# Design review: a minibinder against a Bacillus cereus DUF6941 family protein

## The starting design and how it sits

The starting design is a 65-residue minibinder that pairs its strands with those of a DUF6941 family protein from Bacillus cereus. All structures and binding changes here are computed, and none has been confirmed by measurement.

Target sequence: MPIISTFMYCEQAQINSKTNRLDITAPLHVLTPPSIPSAYSFSIVFGILGLDNHRKNNIRITLMSPNQEIAFDTGDELVIEENTNLDSMPSEARGFIANMDLRNVLFNCEGMYVTSVSINREVIGEYPIFVWAGDKNE

Starting design: MSKFKIKDVEAEASKEGNIVVIKRTQFLEFEDGDEDIIEVIIKIFPDNGEDLKVIADGDEEFYIR

The predicted pose of the binder on its target:
Amino acid sequence: MPIISTFMYCEQAQINSKTNRLDITAPLHVLTPPSIPSAYSFSIVFGILGLDNHRKNNIRITLMSPNQEIAFDTGDELVIEENTNLDSMPSEARGFIANMDLRNVLFNCEGMYVTSVSINREVIGEYPIFVWAGDKNE
Amino acid sequence: MSKFKIKDVEAEASKEGNIVVIKRTQFLEFEDGDEDIIEVIIKIFPDNGEDLKVIADGDEEFYIR
Repeated sequence: MPIISTFMYCEQAQINSKTNRLDITAPLHVLTPPSIPSAYSFSIVFGILGLDNHRKNNIRITLMSPNQEIAFDTGDELVIEENTNLDSMPSEARGFIANMDLRNVLFNCEGMYVTSVSINREVIGEYPIFVWAGDKNE
Repeated sequence: MSKFKIKDVEAEASKEGNIVVIKRTQFLEFEDGDEDIIEVIIKIFPDNGEDLKVIADGDEEFYIR
């Protein structure tokens, strides 16, 4: 059964060309867009372990508002298949890490949003983040 | 900001070295007729040397080797 090995909201993540590893800038636990409603951009880093390499794996990521409206949805068409015959790799190490840059996500309300990660139509993780415009006494 | 709906989705996938890049563009239509997009850029890399096959556009398959 696949699992989420890591999940982080952040301002930015980029692949370091020297190490081939992600560099994560500014982990976030609250999103503070300048106003609500407004567009806001951020990133999600997540890792999957235990992928079944003998099937196609449907992956779906959704962000759900506190009002049960979808803020974004990667849909049902994102399918990943690991295509390797490395016999020495433990099954627990099969998987990937991903950086998801979300540009111009529209936030129509304040409150607790939840990102759901599904593999093969089964939710394997739910990750909250609070969203509010904050006090803009500038 | 007006309410909106997703009226269309486009997706493309490519490979940059050992990294699979998926760009998914969601086309929005607002109640007042204005339009906008949400871009979702997903970069996937197995740090264990595995090859990946990615399907990112409906029934079409994109193979990256």

Binder strand 3 makes backbone hydrogen bonds with target I97, N99, D101 and R103, while strand 4 pairs with target V79 and E81. The loop between them lies against target E82, M89 and R94. Binder strand 2 adds contacts with target I15, T74, L78 and L106. All substitutions below are in the binder.

## The flanking strands and the loop near target E82

The combined effect of L28F, I37R, L52Y and E61L on binding is predicted to be detrimental. Originally, binder L28 and L52 rest on target L106 and E82, and the backbone of binder I37 bonds to target N104. The variant cannot be placed reliably, so contacts do not explain the loss.

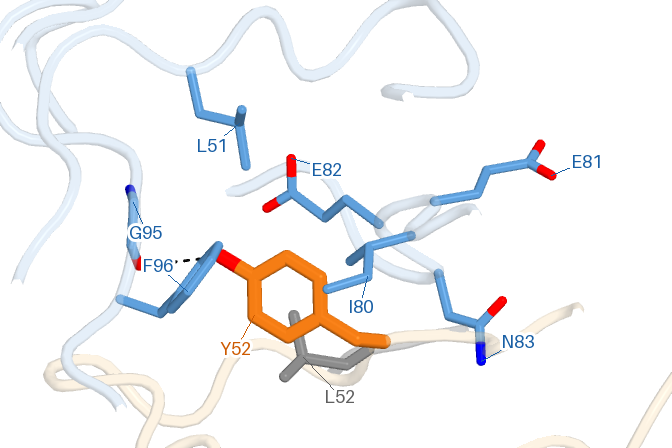
L52Y near target I80, E82 and F96, with the old side chain gray, the new one orange and target residues blue. The close-ups each come from a single predicted structure, whose polar contacts are dashed; the text follows the consensus of the predictions, so the two can differ.

With I22H and G58Y in place, the target is expected to be engaged less well than by the starting design. Binder I22 had leaned on target L78, while G58 had no lasting contact. A polar histidine may suit that leucine poorly, but the variant's position is uncertain.

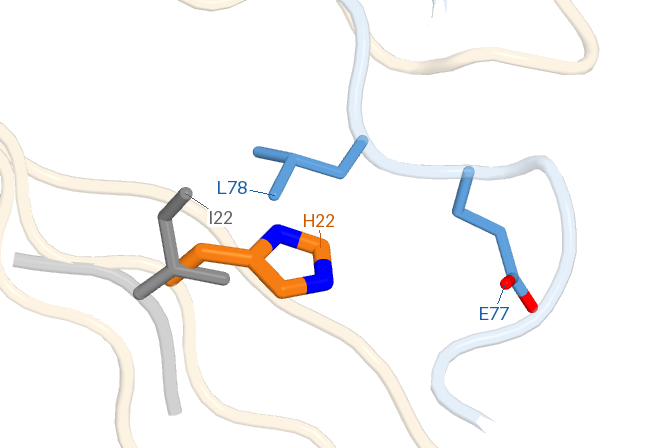
I22H beside target E77 and L78.

The modelled grip of the E50V variant tightens greatly. Binder E50 had formed a salt bridge with target R94, but also sat close to the negative charge of target E82. Valine keeps the contact with target M89, and neighbouring binder D51 gains a backbone hydrogen bond to target T84. Relief of repulsion probably outweighs the lost bridge. E50V is carried forward.

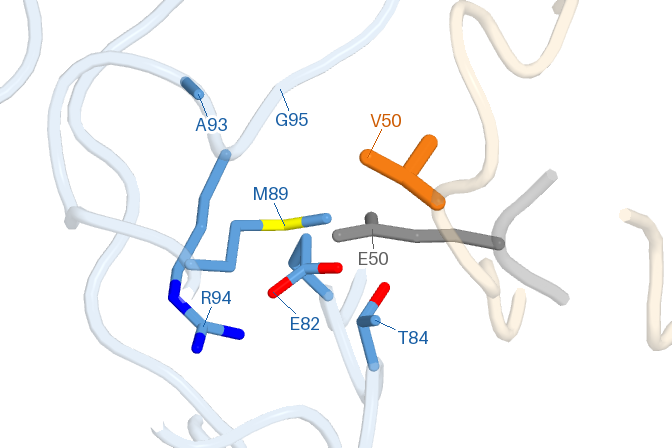
E50V among target E82, M89 and R94.

## The surface around target N104, L106 and T74

Carrying F30K and D36A, the binder is predicted to fall far below the best design so far. Binder F30 had covered target L106, and binder D36 had hydrogen-bonded to target N104. Neither replacement holds a contact, and the binder shifts, losing backbone bonds to target N104 and N83. Either substitution could be responsible.

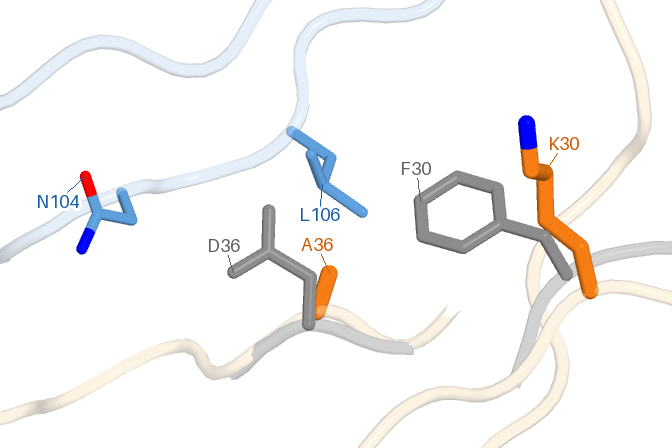
D36A and F30K beside target N104 and L106.

The computed effect of R24L with L28E is strongly detrimental. Binder R24 had bonded to the backbone of target D73 and T74 and formed a salt bridge with target E77, which a leucine side chain cannot do. L28E puts a charge where leucine met the nonpolar target L106. Both are plausible costs, though no dependable pose emerges.

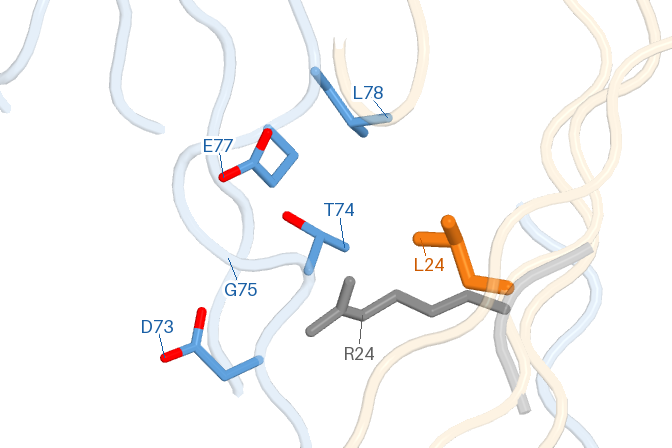
R24L near target D73, T74 and E77.

## Along binder strand 3

With F45A and D51N in place, predicted engagement is better than in the best design so far. Alanine keeps the backbone pairing with target I97 and the packing on target I15 and I97, trading target L22 for N20. Binder P46 gains a backbone bond to target N20, although binder D47 loses its salt bridge with target R21. Binder N51 retains the aspartate's contacts. A closer fit or less negative charge near the acidic target strand could explain the gain, and both substitutions are kept.

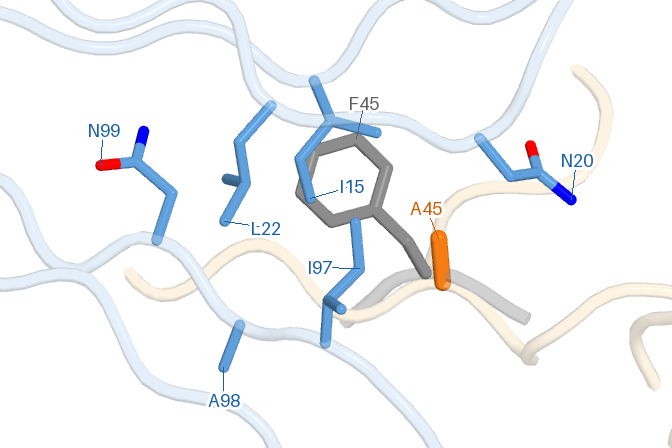
F45A among target I15, N20, L22 and I97.

The grip of the K43F variant is predicted to loosen sharply. Backbone pairing with target N99 survives and the ring settles against that residue, but the lysine's hydrogen bond to target Q14 disappears, as does the bond from binder P46 to target N20. This polar spot seems to prefer a side chain that can donate hydrogen bonds.

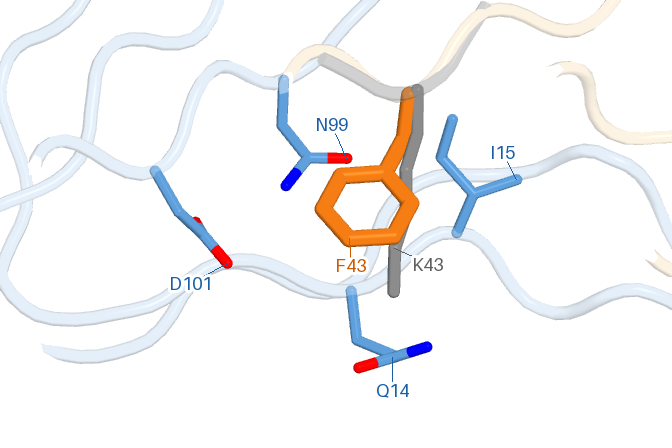
K43F near target Q14, N99 and D101.

Assessed with D36E, I38L, V40R and I41V, the binder greatly underperforms the best design so far in the predictions. The original residues line target D101, L102, N104 and V105. Arginine would bring a long, charged side chain against target L102, but without a reliable placement the four substitutions cannot be disentangled.

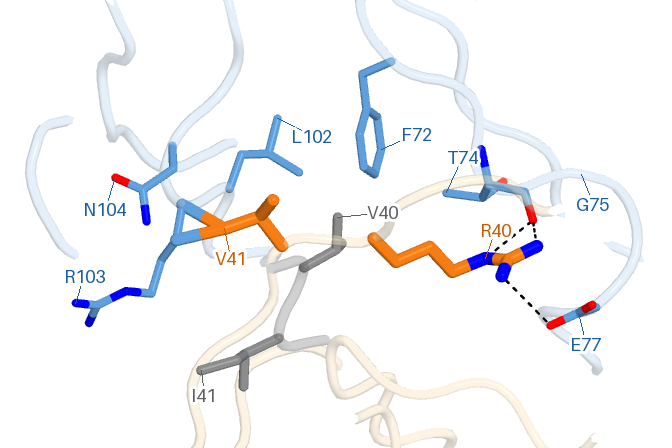
V40R and I41V near target F72, T74, L102 and R103.

The effect of V40M alone is predicted to be very unfavorable. Valine touched target L102, and methionine also reaches target F72 and T74. However, binder I44 comes away from target L78 and I80. The longer, unbranched side chain may gain local contacts at the expense of packing farther along the strand.

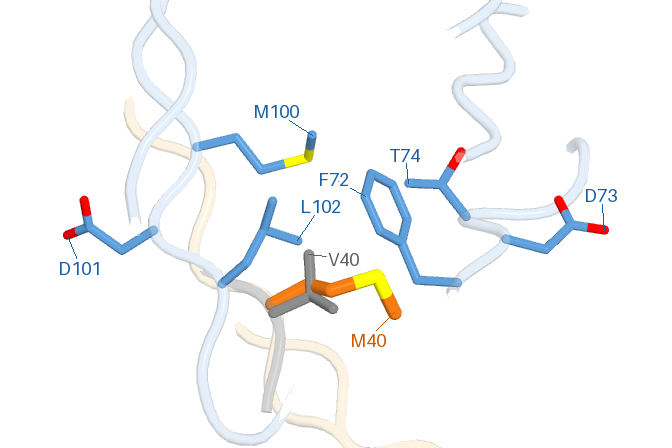
V40M among target F72, T74 and L102.

With E39L, K43M, I44T and V50A in place, modelled engagement is far worse. The first two replace charged residues beside target R103 and Q14. The others shrink side chains that met target L78, I80 and F96 (binder I44) and target E82 and M89 (binder V50). Both polar bonding and packing may suffer, but the resulting arrangement is uncertain.

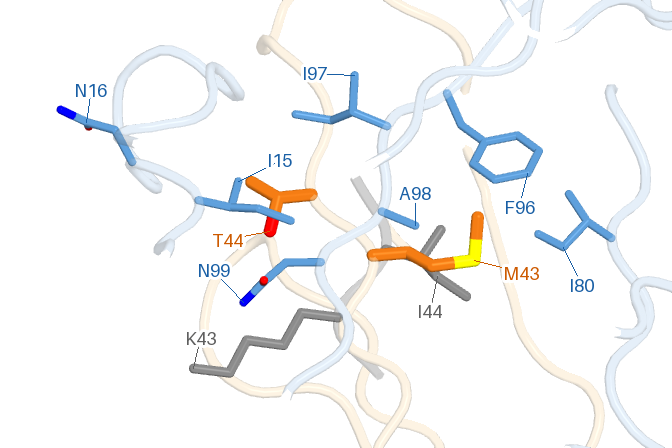
I44T and K43M near target I80, F96 and N99, with the variant laid onto the earlier design's pose.

The predicted grip of the variant with A11I, V40I, I42L and D57N tightens. Binder I40 now spans target F72, T74, M100 and L102, without the loss of binder I44 contacts seen with methionine. Binder L42 keeps target M100 and exchanges target T74 for F46. Binder I11 reaches target E77, while binder N57 has no steady partner. Fuller hydrophobic packing is a likely explanation, though no substitution is isolated. All four are carried forward.

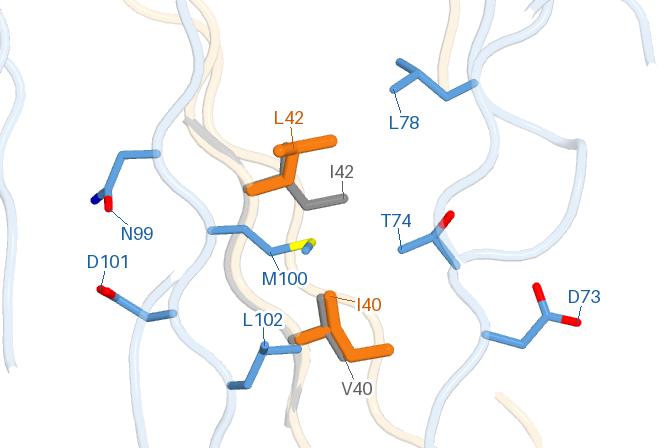
V40I and I42L near target T74, M100 and L102.

## The loop between binder strands 3 and 4, and its neighbours

Together, I11A, I44F, V50E and N51D have a strongly detrimental effect on computed binding. Glutamate again sits close to target E82, and binder position 51 loses its bond to target T84. Binder F44 trades target L78 for A98, and binder A11 no longer reaches target E77. Renewed repulsion would agree with the E50V result, though the other substitutions may contribute.

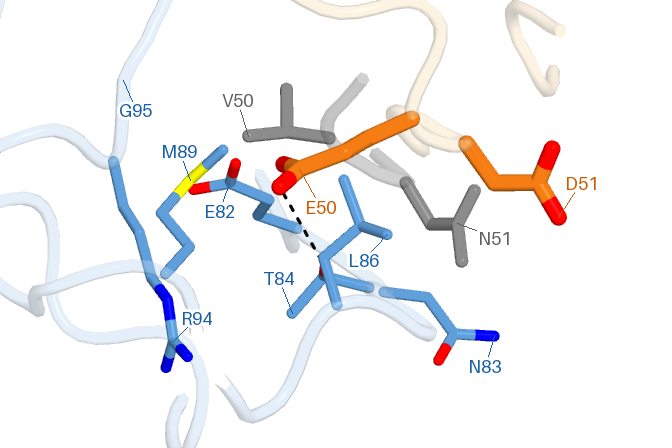
V50E and N51D near target E82, T84 and M89.

With I22V and G49T in place, the target is predicted to be engaged far less well. Valine still meets target L78, and threonine only grazes target N83 and L86. Yet the binder moves, separating its L42 from target M100 and its I44 from target L78. The loop may need glycine's flexibility, or the shorter valine may alter the seating.

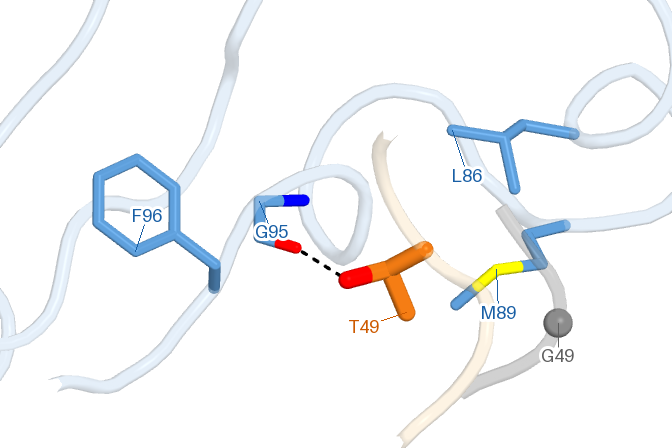
G49T near target L86 and M89, with the old binder laid onto the new pose.

The modelled grip of the variant with L42F, I44M, L52M and V54A loosens markedly. Binder F42 adds target L78, but binder M44 keeps only target F96 of its three partners. Binder M52 turns from target E82 to I80 and F96, and binder position 54 remains marginal. Much the same hydrophobic patch is covered, perhaps with a poorer fit.

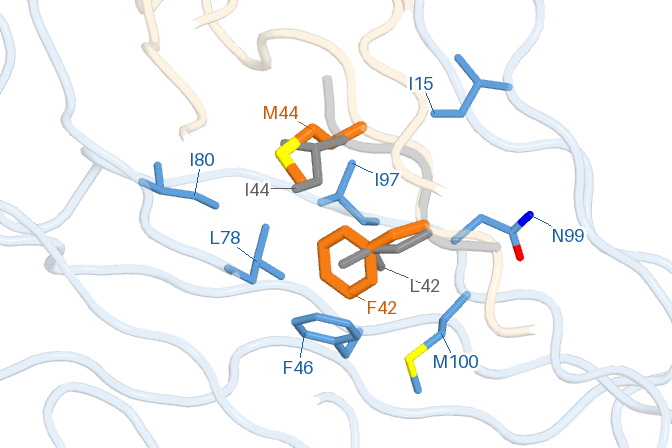
L42F and I44M among target F46, L78, I80 and M100.

Assessed with G49F alone, the binder is expected to perform far below the best design so far. Glycine only brushed target T84 and M89, whereas the ring lies against target M89. Elsewhere, contacts with target N20, R21 and I80 are lost. As with threonine, a side chain here may disturb a loop shape that glycine allows.

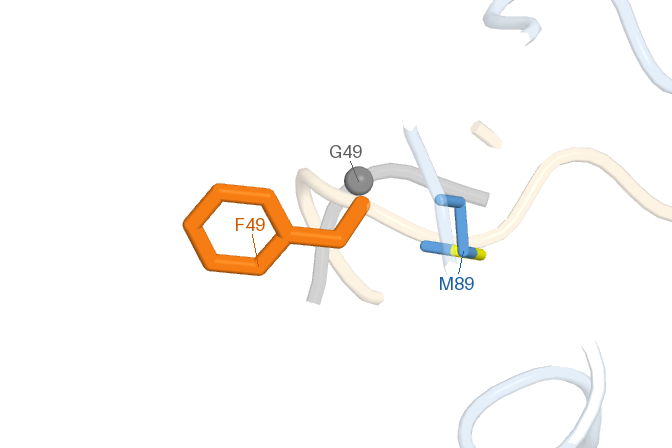
G49F beside target M89.

The predicted effect of A45G is severely detrimental. Backbone pairing with target I97 remains, but packing on target I15 and I97 goes with the methyl group, and binder I44 leaves target L78 and I80. Alanine and the earlier phenylalanine both supplied that packing. Glycine cannot, and it may also make the strand too flexible.

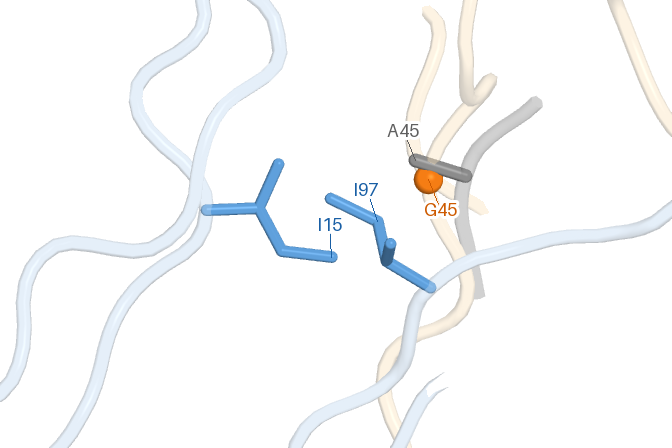
A45G beside target I15 and I97.

With D47A in place, predicted engagement is about the same as in the best design so far. The salt bridge with target R21 gives way to backbone pairing with target G95 and packing on target F96. These changes appear to cancel, and the substitution is not kept.

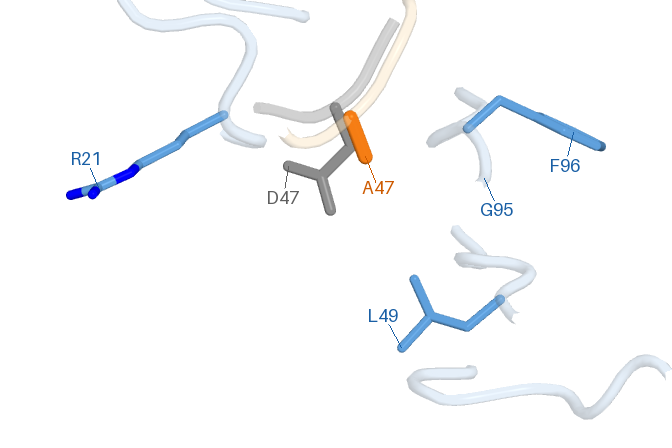
D47A near target R21, G95 and F96.

The grip of the variant with E39Q, I40T, I44Y and V50E is computed to loosen greatly. It removes the charge that paired with target R103, introduces hydroxyl groups at two hydrophobic positions, and restores glutamate at the position facing target E82. Any of these could hurt, and there is no trustworthy pose to distinguish them.

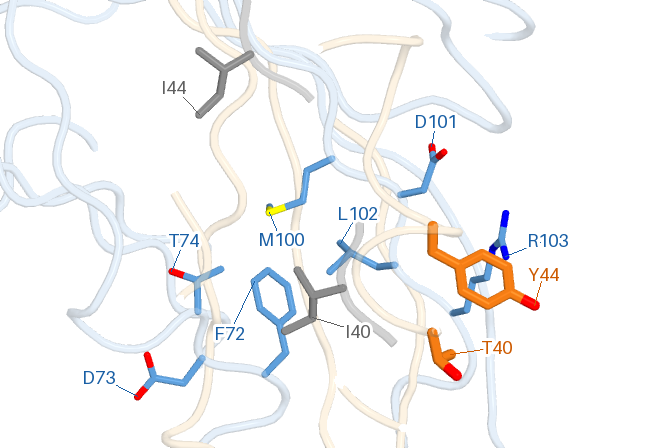
I40T and I44Y with target F72, M100 and L102, the variant laid onto the earlier design's pose.

## The interface as a whole

The best design overall carries A11I, V40I, I42L, F45A, E50V, D51N and D57N. It is predicted to bind far better than the starting design, and its interface is modelled with confidence.

Final design: MSKFKIKDVEIEASKEGNIVVIKRTQFLEFEDGDEDIIEIILKIAPDNGVNLKVIANGDEEFYIR

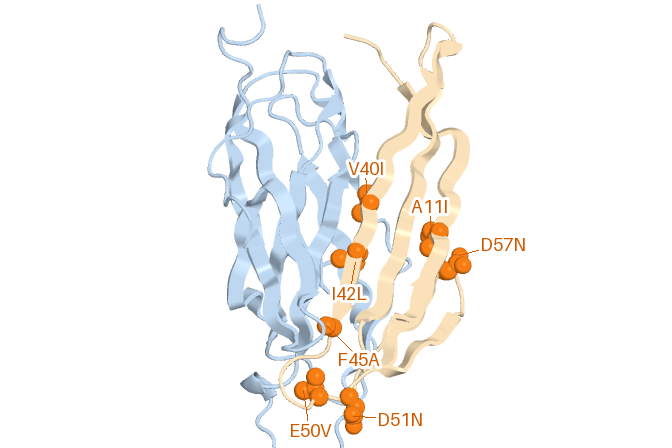
The final complex, with the target pale blue, the binder pale orange and side chains that differ from the start as orange spheres.

The predictions favor a binder whose strands 3 and 4 pair with the target and support closely fitted aliphatic side chains. Binder I40 covers target F72, T74, M100 and L102, binder L42 meets target F46 and M100, and binder I44 meets target L78, I80 and F96. Methionine at position 40 is disfavored on its own. Polar or aromatic replacements in this row fare poorly too, though only tested alongside other substitutions.

Around the binder's loop, the clearest predicted gain comes from uncharged valine at position 50, beside target E82 and M89. Glycine is favored at 49, and alanine at 45 with asparagine at 51 is favored as a pair. Position 47 accepts either aspartate or alanine.

At the edges, the predictions favor keeping binder K43 by target Q14 and N99. Combined substitutions give weaker support for binder R24, D36 and E39 as polar partners, and for binder L28 and F30 over target L106. They argue against an acidic residue at binder position 50, bulk at 49, glycine at 45, and any added contact that comes at the cost of packing elsewhere.